How does a small protein grip an exposed strand lined with long, polar side chains? Backbone hydrogen bonds can align the partners, but water competes for those bonds, and charged groups are costly to bury. That is the problem posed by our target, a cell wall hydrolase SleB domain-containing protein from Pseudomonadota.

Here is the target: MLMHAVAANDTKQRELTCLAKNVYYEARGEPLEGQFGVAEVTMNRVVDSRYPGTICEVVYQQRWDYLRKRNVGAFSWTEFDMVEEPQGRAWTTAMSVADAAFHGRRTQMLQGAVHYHAEHIQPSWSRGKEPVARIGRHTFYR

And here is the starting minibinder, 81 residues long: MSLAEEVKAAIEEMIKNGTKSLLIEAEATEEEVKEVKKMLSKMFKKIGNDKGRPSYRLGAYEIYKILYDPDGELRIYLKKI

Backbone model:
Amino acid sequence: MLMHAVAANDTKQRELTCLAKNVYYEARGEPLEGQFGVAEVTMNRVVDSRYPGTICEVVYQQRWDYLRKRNVGAFSWTEFDMVEEPQGRAWTTAMSVADAAFHGRRTQMLQGAVHYHAEHIQPSWSRGKEPVARIGRHTFYR
Amino acid sequence: MSLAEEVKAAIEEMIKNGTKSLLIEAEATEEEVKEVKKMLSKMFKKIGNDKGRPSYRLGAYEIYKILYDPDGELRIYLKKI
């Protein structure tokens, strides 16, 4: 009993940390709604059969890039040795956003979005798709 | 390169670099899917069903899900155990 409760809590904390890091590195300069957008995209992937079933697997997943002939991170920050560990108010905010999204908070305008991109990029997958929201410097798609 | 060769290259790079979670996605014809599955069966050992789904193992690496949807999208999911 106690061993199972401790293991479950450690798993929850690892998952929350993965989510918070993704929010931090992907959206730490964005308005709060944009930070929730990144968190919600991550959580929407976890429950979508096209994606892995845990937050850490979704965040750290790599994909084969046919042009570069290499595996690239789904979130590019995961490919780099971070010089700076998450810290400060941005980290506290990312943790709060992650906690809320983990426990079910959802933003109505995102409508189950599973993709986003920076406004200055036009990925091939986004061509012909109608965005569901534009928040900060990100455009979100279902 | 054929899709089977691309899939093999992705898995080899996963092993080389210690990738813990890999998704390989492609639009694929049914014939390409057959070729990929044939290559995978030579590379991996098929392990019995886990909850109705077969898995394939190569050392510390497992293919735990292969999906081919009606739109022609093949998805291959791998993890390091």

The binder's first strand pairs with the target's Q62 and W64. Its first helix lies against the target's W64, Y66 and K69 to N71, while its fourth and fifth strands meet the target loop around R50. Every structure and every effect on binding that follows comes from computation, with nothing measured at the bench. Each step edits the baseline, meaning the best binder so far.

## Step 1: A10P+L22I

We begin with A10P+L22I. The binder's helical A10 packs on the target's W64 and makes a backbone hydrogen bond to its N71. L22, on the binder's first strand, rests against the target's Q62, R63 and N71.

In terms of predicted binding, this is a large step backward, and no reliable complex emerges. Proline may disrupt the helix, or isoleucine may fit poorly; we cannot separate the two. We keep neither.

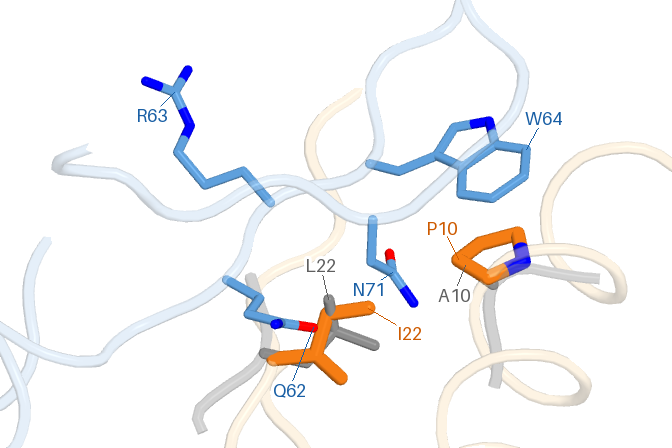
A10P+L22I near target Q62, R63, W64 and N71, with old side chains gray, new ones orange and target residues blue. Each close-up shows one of several predicted models, with close polar atoms joined by dashes; the text goes by what most predictions agree on, which may be fewer bonds.

## Step 2: L22E+K79V

L22E+K79V changes the same leucine, along with a fifth-strand lysine that has no steady contact with the target.

Next to the baseline, the variant is predicted to bind far worse, and its placement is uncertain. Burying a carboxylate where leucine sat could be costly, even beside the target's R63, although K79V may contribute. Both are dropped.

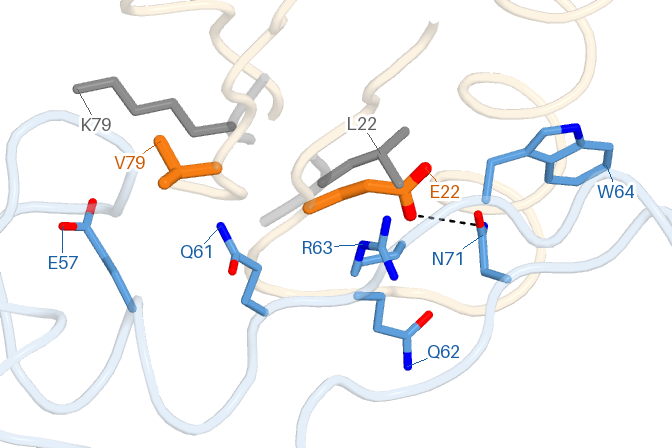
L22E+K79V with target E57, Q61 to W64 and N71.

## Step 3: L22F

Now L22F alone puts an aromatic ring in place of the leucine touching the target's Q62, R63 and N71.

This appears to impair computed binding severely, leaving no trustworthy pose. Phenylalanine is hydrophobic too, so shape probably matters here. Leucine stays.

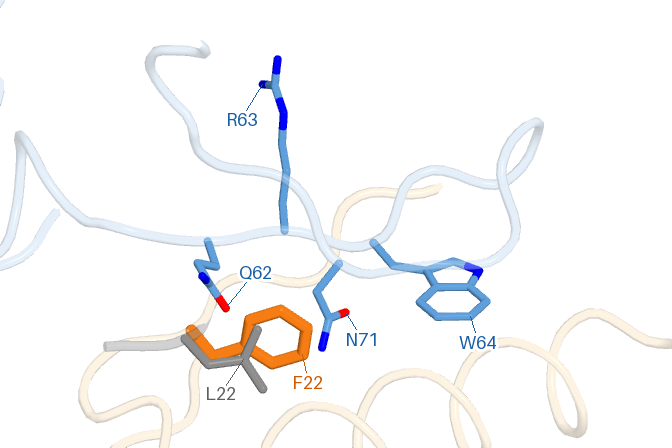
L22F with target Q62, R63, W64 and N71.

## Step 4: R75L

R75L moves us to the binder's fifth strand, where R75 packs against the target's R50, positive charge beside positive charge.

The predicted verdict on binding: steady. Leucine still packs on R50. Elsewhere, the binder's S21 and Y77 pick up target Q61 and P52, respectively, but losses include its E25 salt bridge to target R63. Any relief of repulsion may be offset, and the baseline stands.

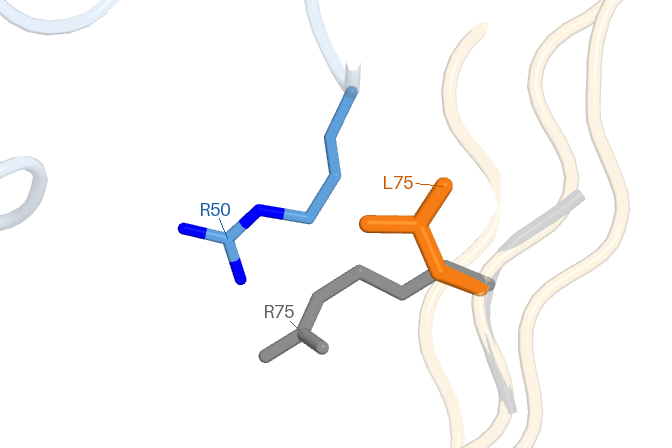
R75L beside target R50, with the old binder laid onto the new pose.

## Step 5: A26Y

A26Y enlarges a first-strand alanine that only grazes the target's Y66.

Under this edit, the modelled interaction is strongly disfavoured. The new tyrosine does pack on Y66, but the binder's E6 stops doing so. The ring may crowd the helix's approach, though that exchange hardly explains so large a drop. We keep alanine.

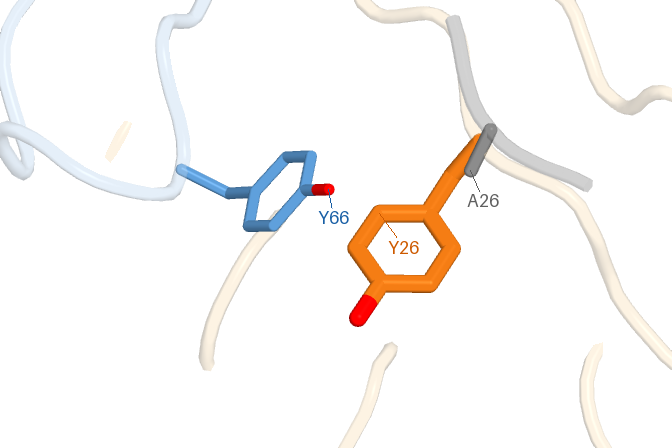
A26Y beside target Y66.

## Step 6: Y68R+Y77F

In Y68R+Y77F, the binder's fourth-strand Y68 has no lasting target contact. Its fifth-strand Y77 packs on the target's R50 and Y51 and hydrogen-bonds to the R50 backbone.

The binder's hold is predicted to be stronger, and both edits enter the baseline. F77 keeps the packing without the hydrogen bond, R68 remains off the interface, and the binder's S21 gains packing and a hydrogen bond with target E57. The hydroxyl seems dispensable, but neither edit can claim the gain alone.

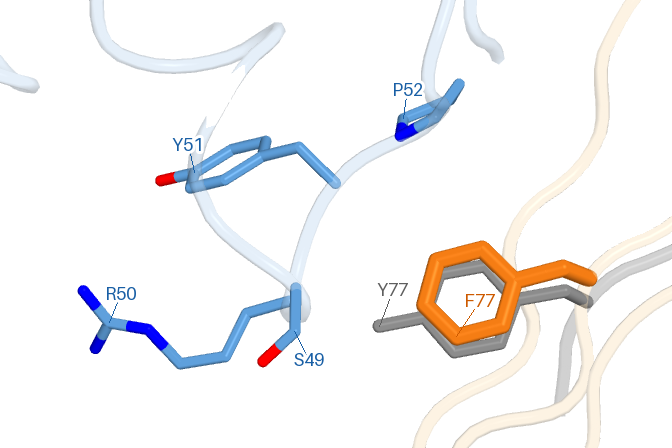
Y77F with target S49, R50, Y51 and P52.

## Step 7: L22A

L22A trims the binder's leucine against target Q62, R63 and N71 to a methyl group.

For predicted binding, this is a major setback, with no dependable pose. Both a smaller and a larger side chain have now fared badly, suggesting that leucine fills a closely fitted space. It stays.

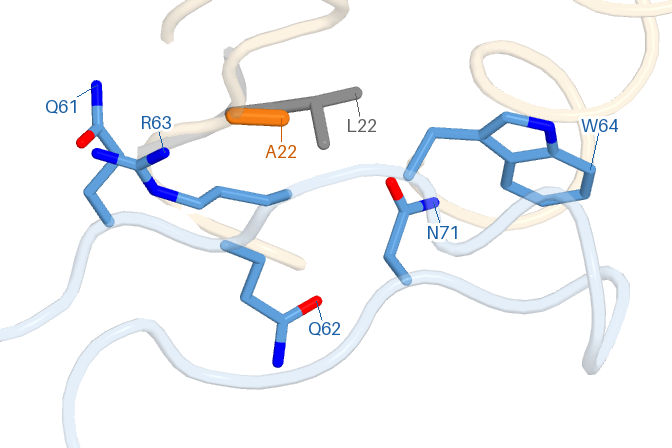
L22A with target Q61 to W64 and N71.

## Step 8: E6S+M14Y

E6S+M14Y alters the binder's first helix. E6 hydrogen-bonds to the target's W64, packs on Y66 and K69, and forms a salt bridge with K69. M14 just brushes target N71.

Compared with the baseline, we expect much worse binding, and no convincing complex forms. Serine lacks glutamate's reach and charge, while tyrosine adds bulk; either could be responsible. Neither is kept.

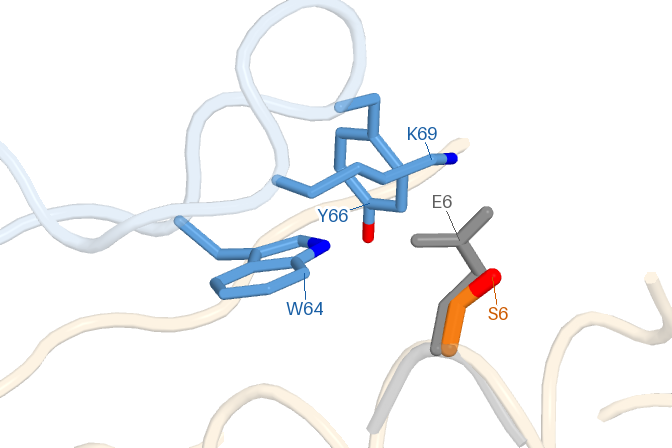
E6S with target W64, Y66 and K69, the variant laid onto the earlier pose.

## Step 9: K65Q

K65Q replaces a fourth-strand lysine that hydrogen-bonds to the backbone of the target's S49.

The edit appears to impair modelled binding. Glutamine preserves that bond, yet the binder's S21 loses target E57 and its L23 loses packing on target R63. Perhaps lysine's length or charge helps position the sheet. We retain it.

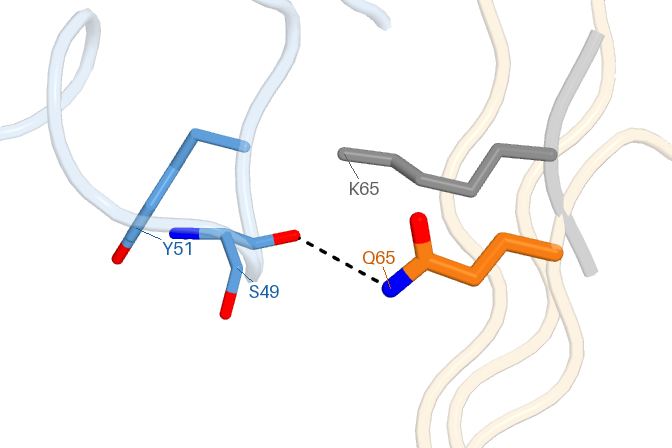
K65Q with target S49 and Y51.

## Step 10: S21L

S21L sits on the binder's first strand. The serine packs on the target's E57 and Q61, hydrogen-bonds to the E57 backbone, and pairs backbone to backbone with Q62.

The computed verdict: improved, so L21 joins the baseline. Leucine gives up the bond to E57, keeps the other contacts and reaches target P52, while the binder's I24 now packs on target W64. Extra nonpolar surface plausibly outweighs an exposed hydrogen bond.

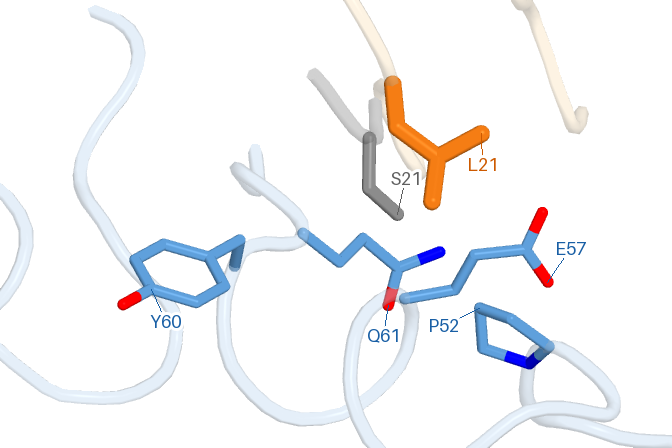
S21L with target P52, E57, Y60 and Q61.

## Step 11: A10Y+E13N

A10Y+E13N returns to the binder's helix, where A10 touches the target's W64 and N71. E13 packs on target W64, R70 and N71, hydrogen-bonding to both the backbone and side chain of N71.

With these edits, the interaction is predicted to be heavily disfavoured, and the pose is unresolved. Tyrosine may not fit where alanine did, and asparagine may be too short. We discard both without knowing which matters more.

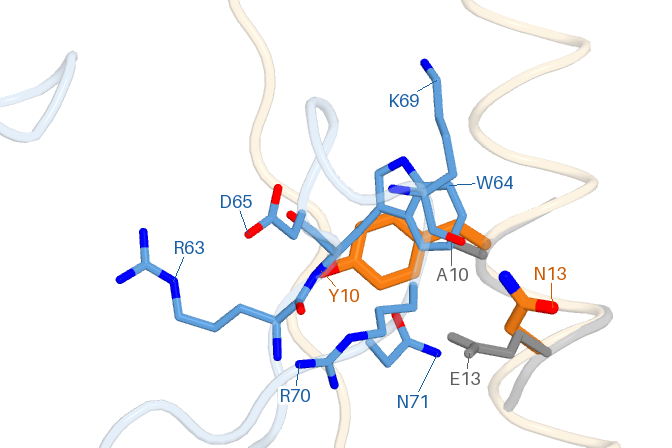
A10Y+E13N with target R63 to D65 and K69 to N71, the variant laid onto the earlier pose.

## Step 12: E6I+E25Y

E6I+E25Y removes two binder glutamates. E6 contacts the target's W64, Y66 and K69. First-strand E25 forms a salt bridge with target R63 and a backbone hydrogen bond to Y66.

The expected hold is weaker. I6 packs on W64 and Y66, and Y25 packs on R63 and keeps its backbone bond, but both salt bridges and the hydrogen bond from position 6 disappear. The binder's L23 also loses its pairing with W64. Packing seems a poor substitute for these polar contacts, and the baseline stands.

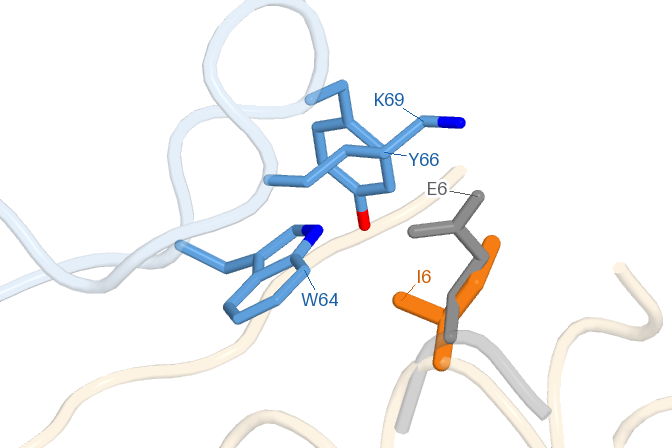
E6I with target W64, Y66 and K69.

## Step 13: L23F+L67I

Next comes L23F+L67I. The binder's L23 packs on target Q61 and pairs with the backbones of Q62 and W64. Its fourth-strand L67 packs on target R50.

As far as predicted binding goes, this is a step backward. F23 adds contact with R63, while I67 only skims S49 and R50. Looser packing at R50 or crowding by the ring could explain it. Neither edit survives.

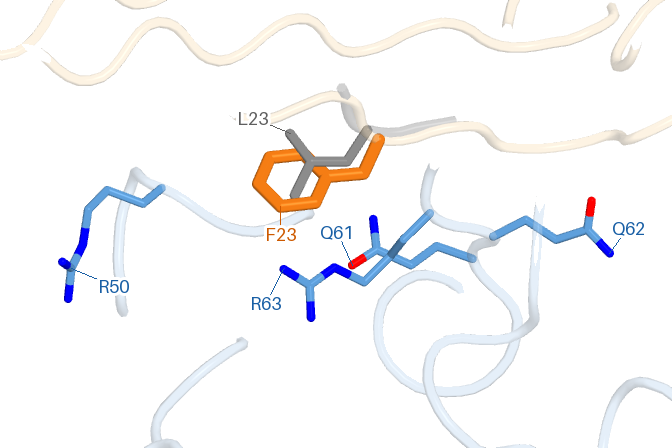
L23F with target R50, Q61, Q62 and R63.

## Step 14: L21T

L21T swaps out the binder leucine that touches target P52, E57 and Q61 and pairs with Q62.

Against the baseline, this variant is predicted to bind about equally well. Threonine loses P52 but keeps the rest, and a few contacts with target W64 and N71 fade elsewhere. So reaching P52 is probably not the whole story at position 21; threonine's methyl group and preference for strands may suffice. L21 remains.

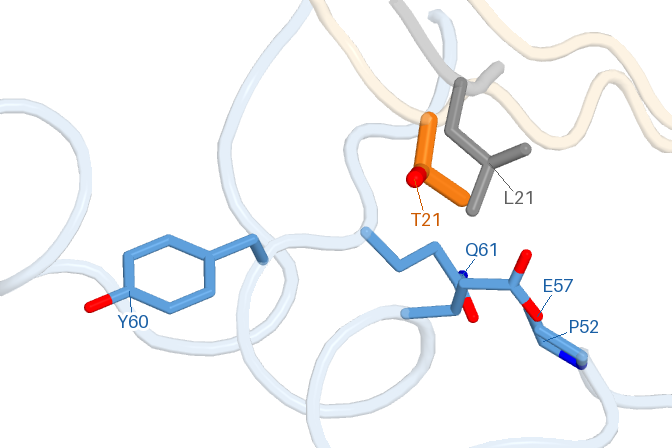
L21T with target P52, E57, Y60 and Q61.

## Step 15: R75N

R75N shortens and neutralizes the binder arginine lying against the target's R50.

In the computed complex, this appears to impair binding. Asparagine makes no steady target contact. Since leucine kept the packing and was tolerated earlier, covering R50 seems more important than removing the like charge. Arginine stays.

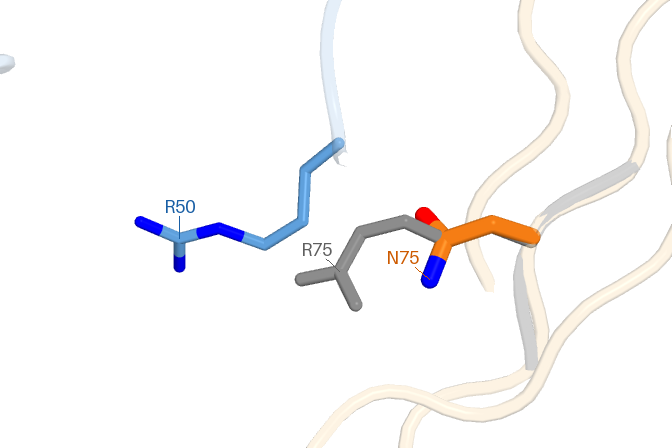
R75N beside target R50.

## Step 16: A9M+E13Q

In A9M+E13Q, the binder's helical A9 packs on target W64, and E13 contacts W64, R70 and N71.

Our predicted verdict: essentially steady. M9 still packs on W64. Q13 loses W64 but packs on R70 and hydrogen-bonds to the target backbone at K69 and N71. A long polar side chain may serve here without a charge, at least alongside M9. The baseline is unchanged.

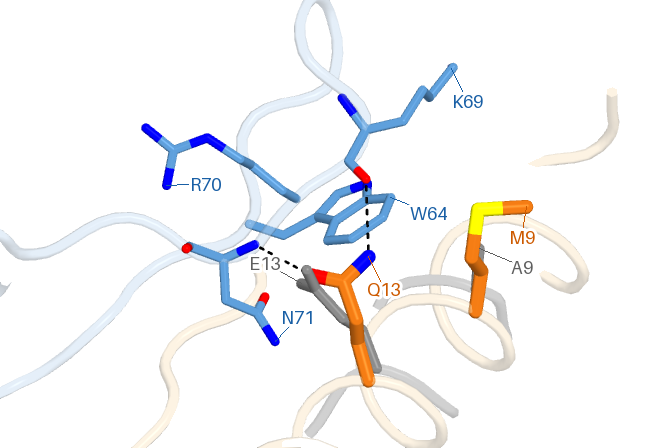
A9M+E13Q with target W64, K69, R70 and N71.

## Step 17: E13Q+L22E

E13Q+L22E changes both the binder glutamate and the binder leucine that meet the target's N71; the leucine also touches Q62 and R63.

Under this pair, the modelled interaction is sharply disfavoured, with no credible pose. Glutamine was tolerated in the previous step, so suspicion falls on L22E, consistent with every other replacement of that leucine. Both are dropped.

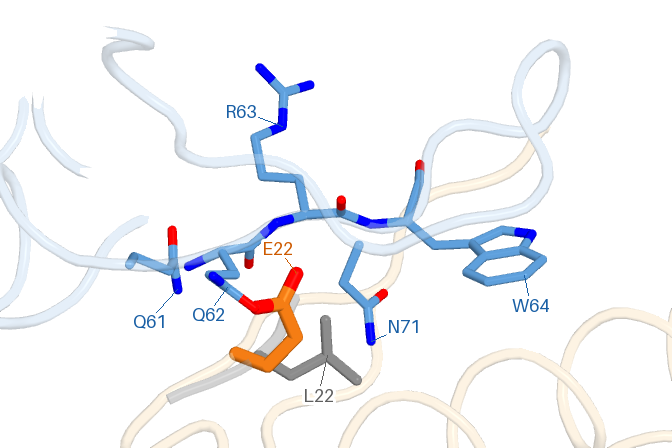
L22E with target Q61 to W64 and N71, the variant laid onto the earlier pose.

## Step 18: L23V

L23V shortens the first-strand leucine that packs on target Q61 and pairs with Q62 and W64.

The binder's predicted hold is stronger, and V23 enters the baseline. Valine packs on target P52 instead and retains only the Q62 pairing. The binder's M1 gains target K69, while its I24 loses W64 and its E13 loses a hydrogen bond to N71. These contacts do not clearly explain the gain; a compact, strand-favouring residue may simply seat better.

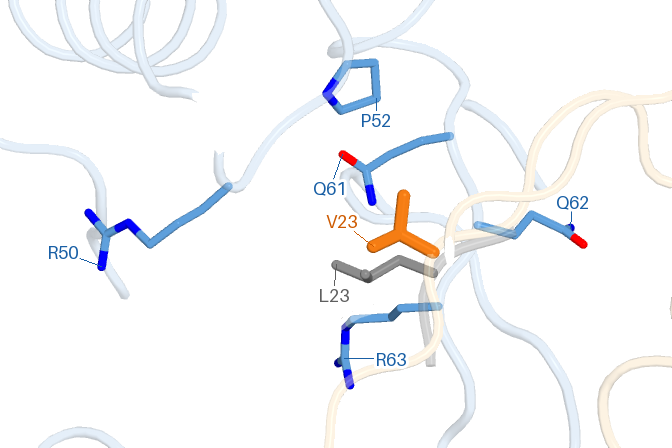
L23V with target R50, P52, Q61, Q62 and R63.

## Step 19: Y64K+F77L

In Y64K+F77L, the binder's fourth-strand Y64 barely reaches target P52, and its F77 packs on target R50 and Y51.

In terms of expected binding, we lose ground. K64 has no steady contact, L77 shifts to P52, and the binder's L67 loses R50. A new salt bridge from binder K79 to target E57 does not compensate. Losing aromatic cover over this loop is a plausible cause, though the edits are not separated. We keep neither.

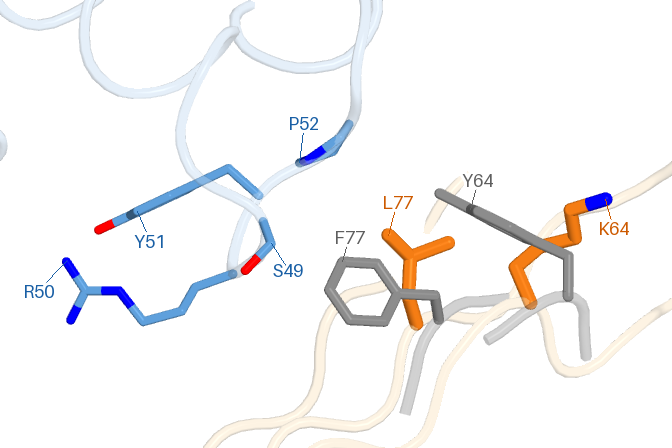
Y64K+F77L with target S49, R50, Y51 and P52.

## What this target wants

The best design comes from step 18 and carries S21L+L23V+Y68R+Y77F. It has a confidently modelled interface and is predicted to bind far better than the start.

Here is its sequence: MSLAEEVKAAIEEMIKNGTKLLVIEAEATEEEVKEVKKMLSKMFKKIGNDKGRPSYRLGAYEIYKILRDPDGELRIFLKKI

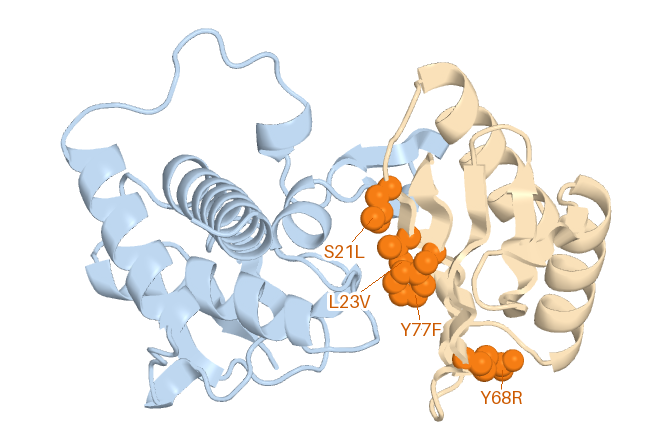
The whole final complex, target pale blue and binder pale orange, with side chains that differ from the start as orange spheres.

The predictions favour a binder strand paired with the target's Q62, with leucine at binder position 22 against target Q62, R63 and N71. On either side, they favour leucine or threonine at 21 and a compact valine at 23.

On the binder's helix, they support keeping E6 by the target's W64 and K69, a small A10, and a long polar residue at 13 near R70 and N71, although this evidence comes from paired edits. Against the target's S49 to Y51, they favour binder K65, L67, an aromatic ring at 77, and a side chain at 75 that can pack on R50, such as arginine or leucine.

What they discourage is replacing the binder's L22, putting a bulky ring at 10 or 26, trading both E6 and E25 for uncharged bulk, or pulling side chains away from the target's R50.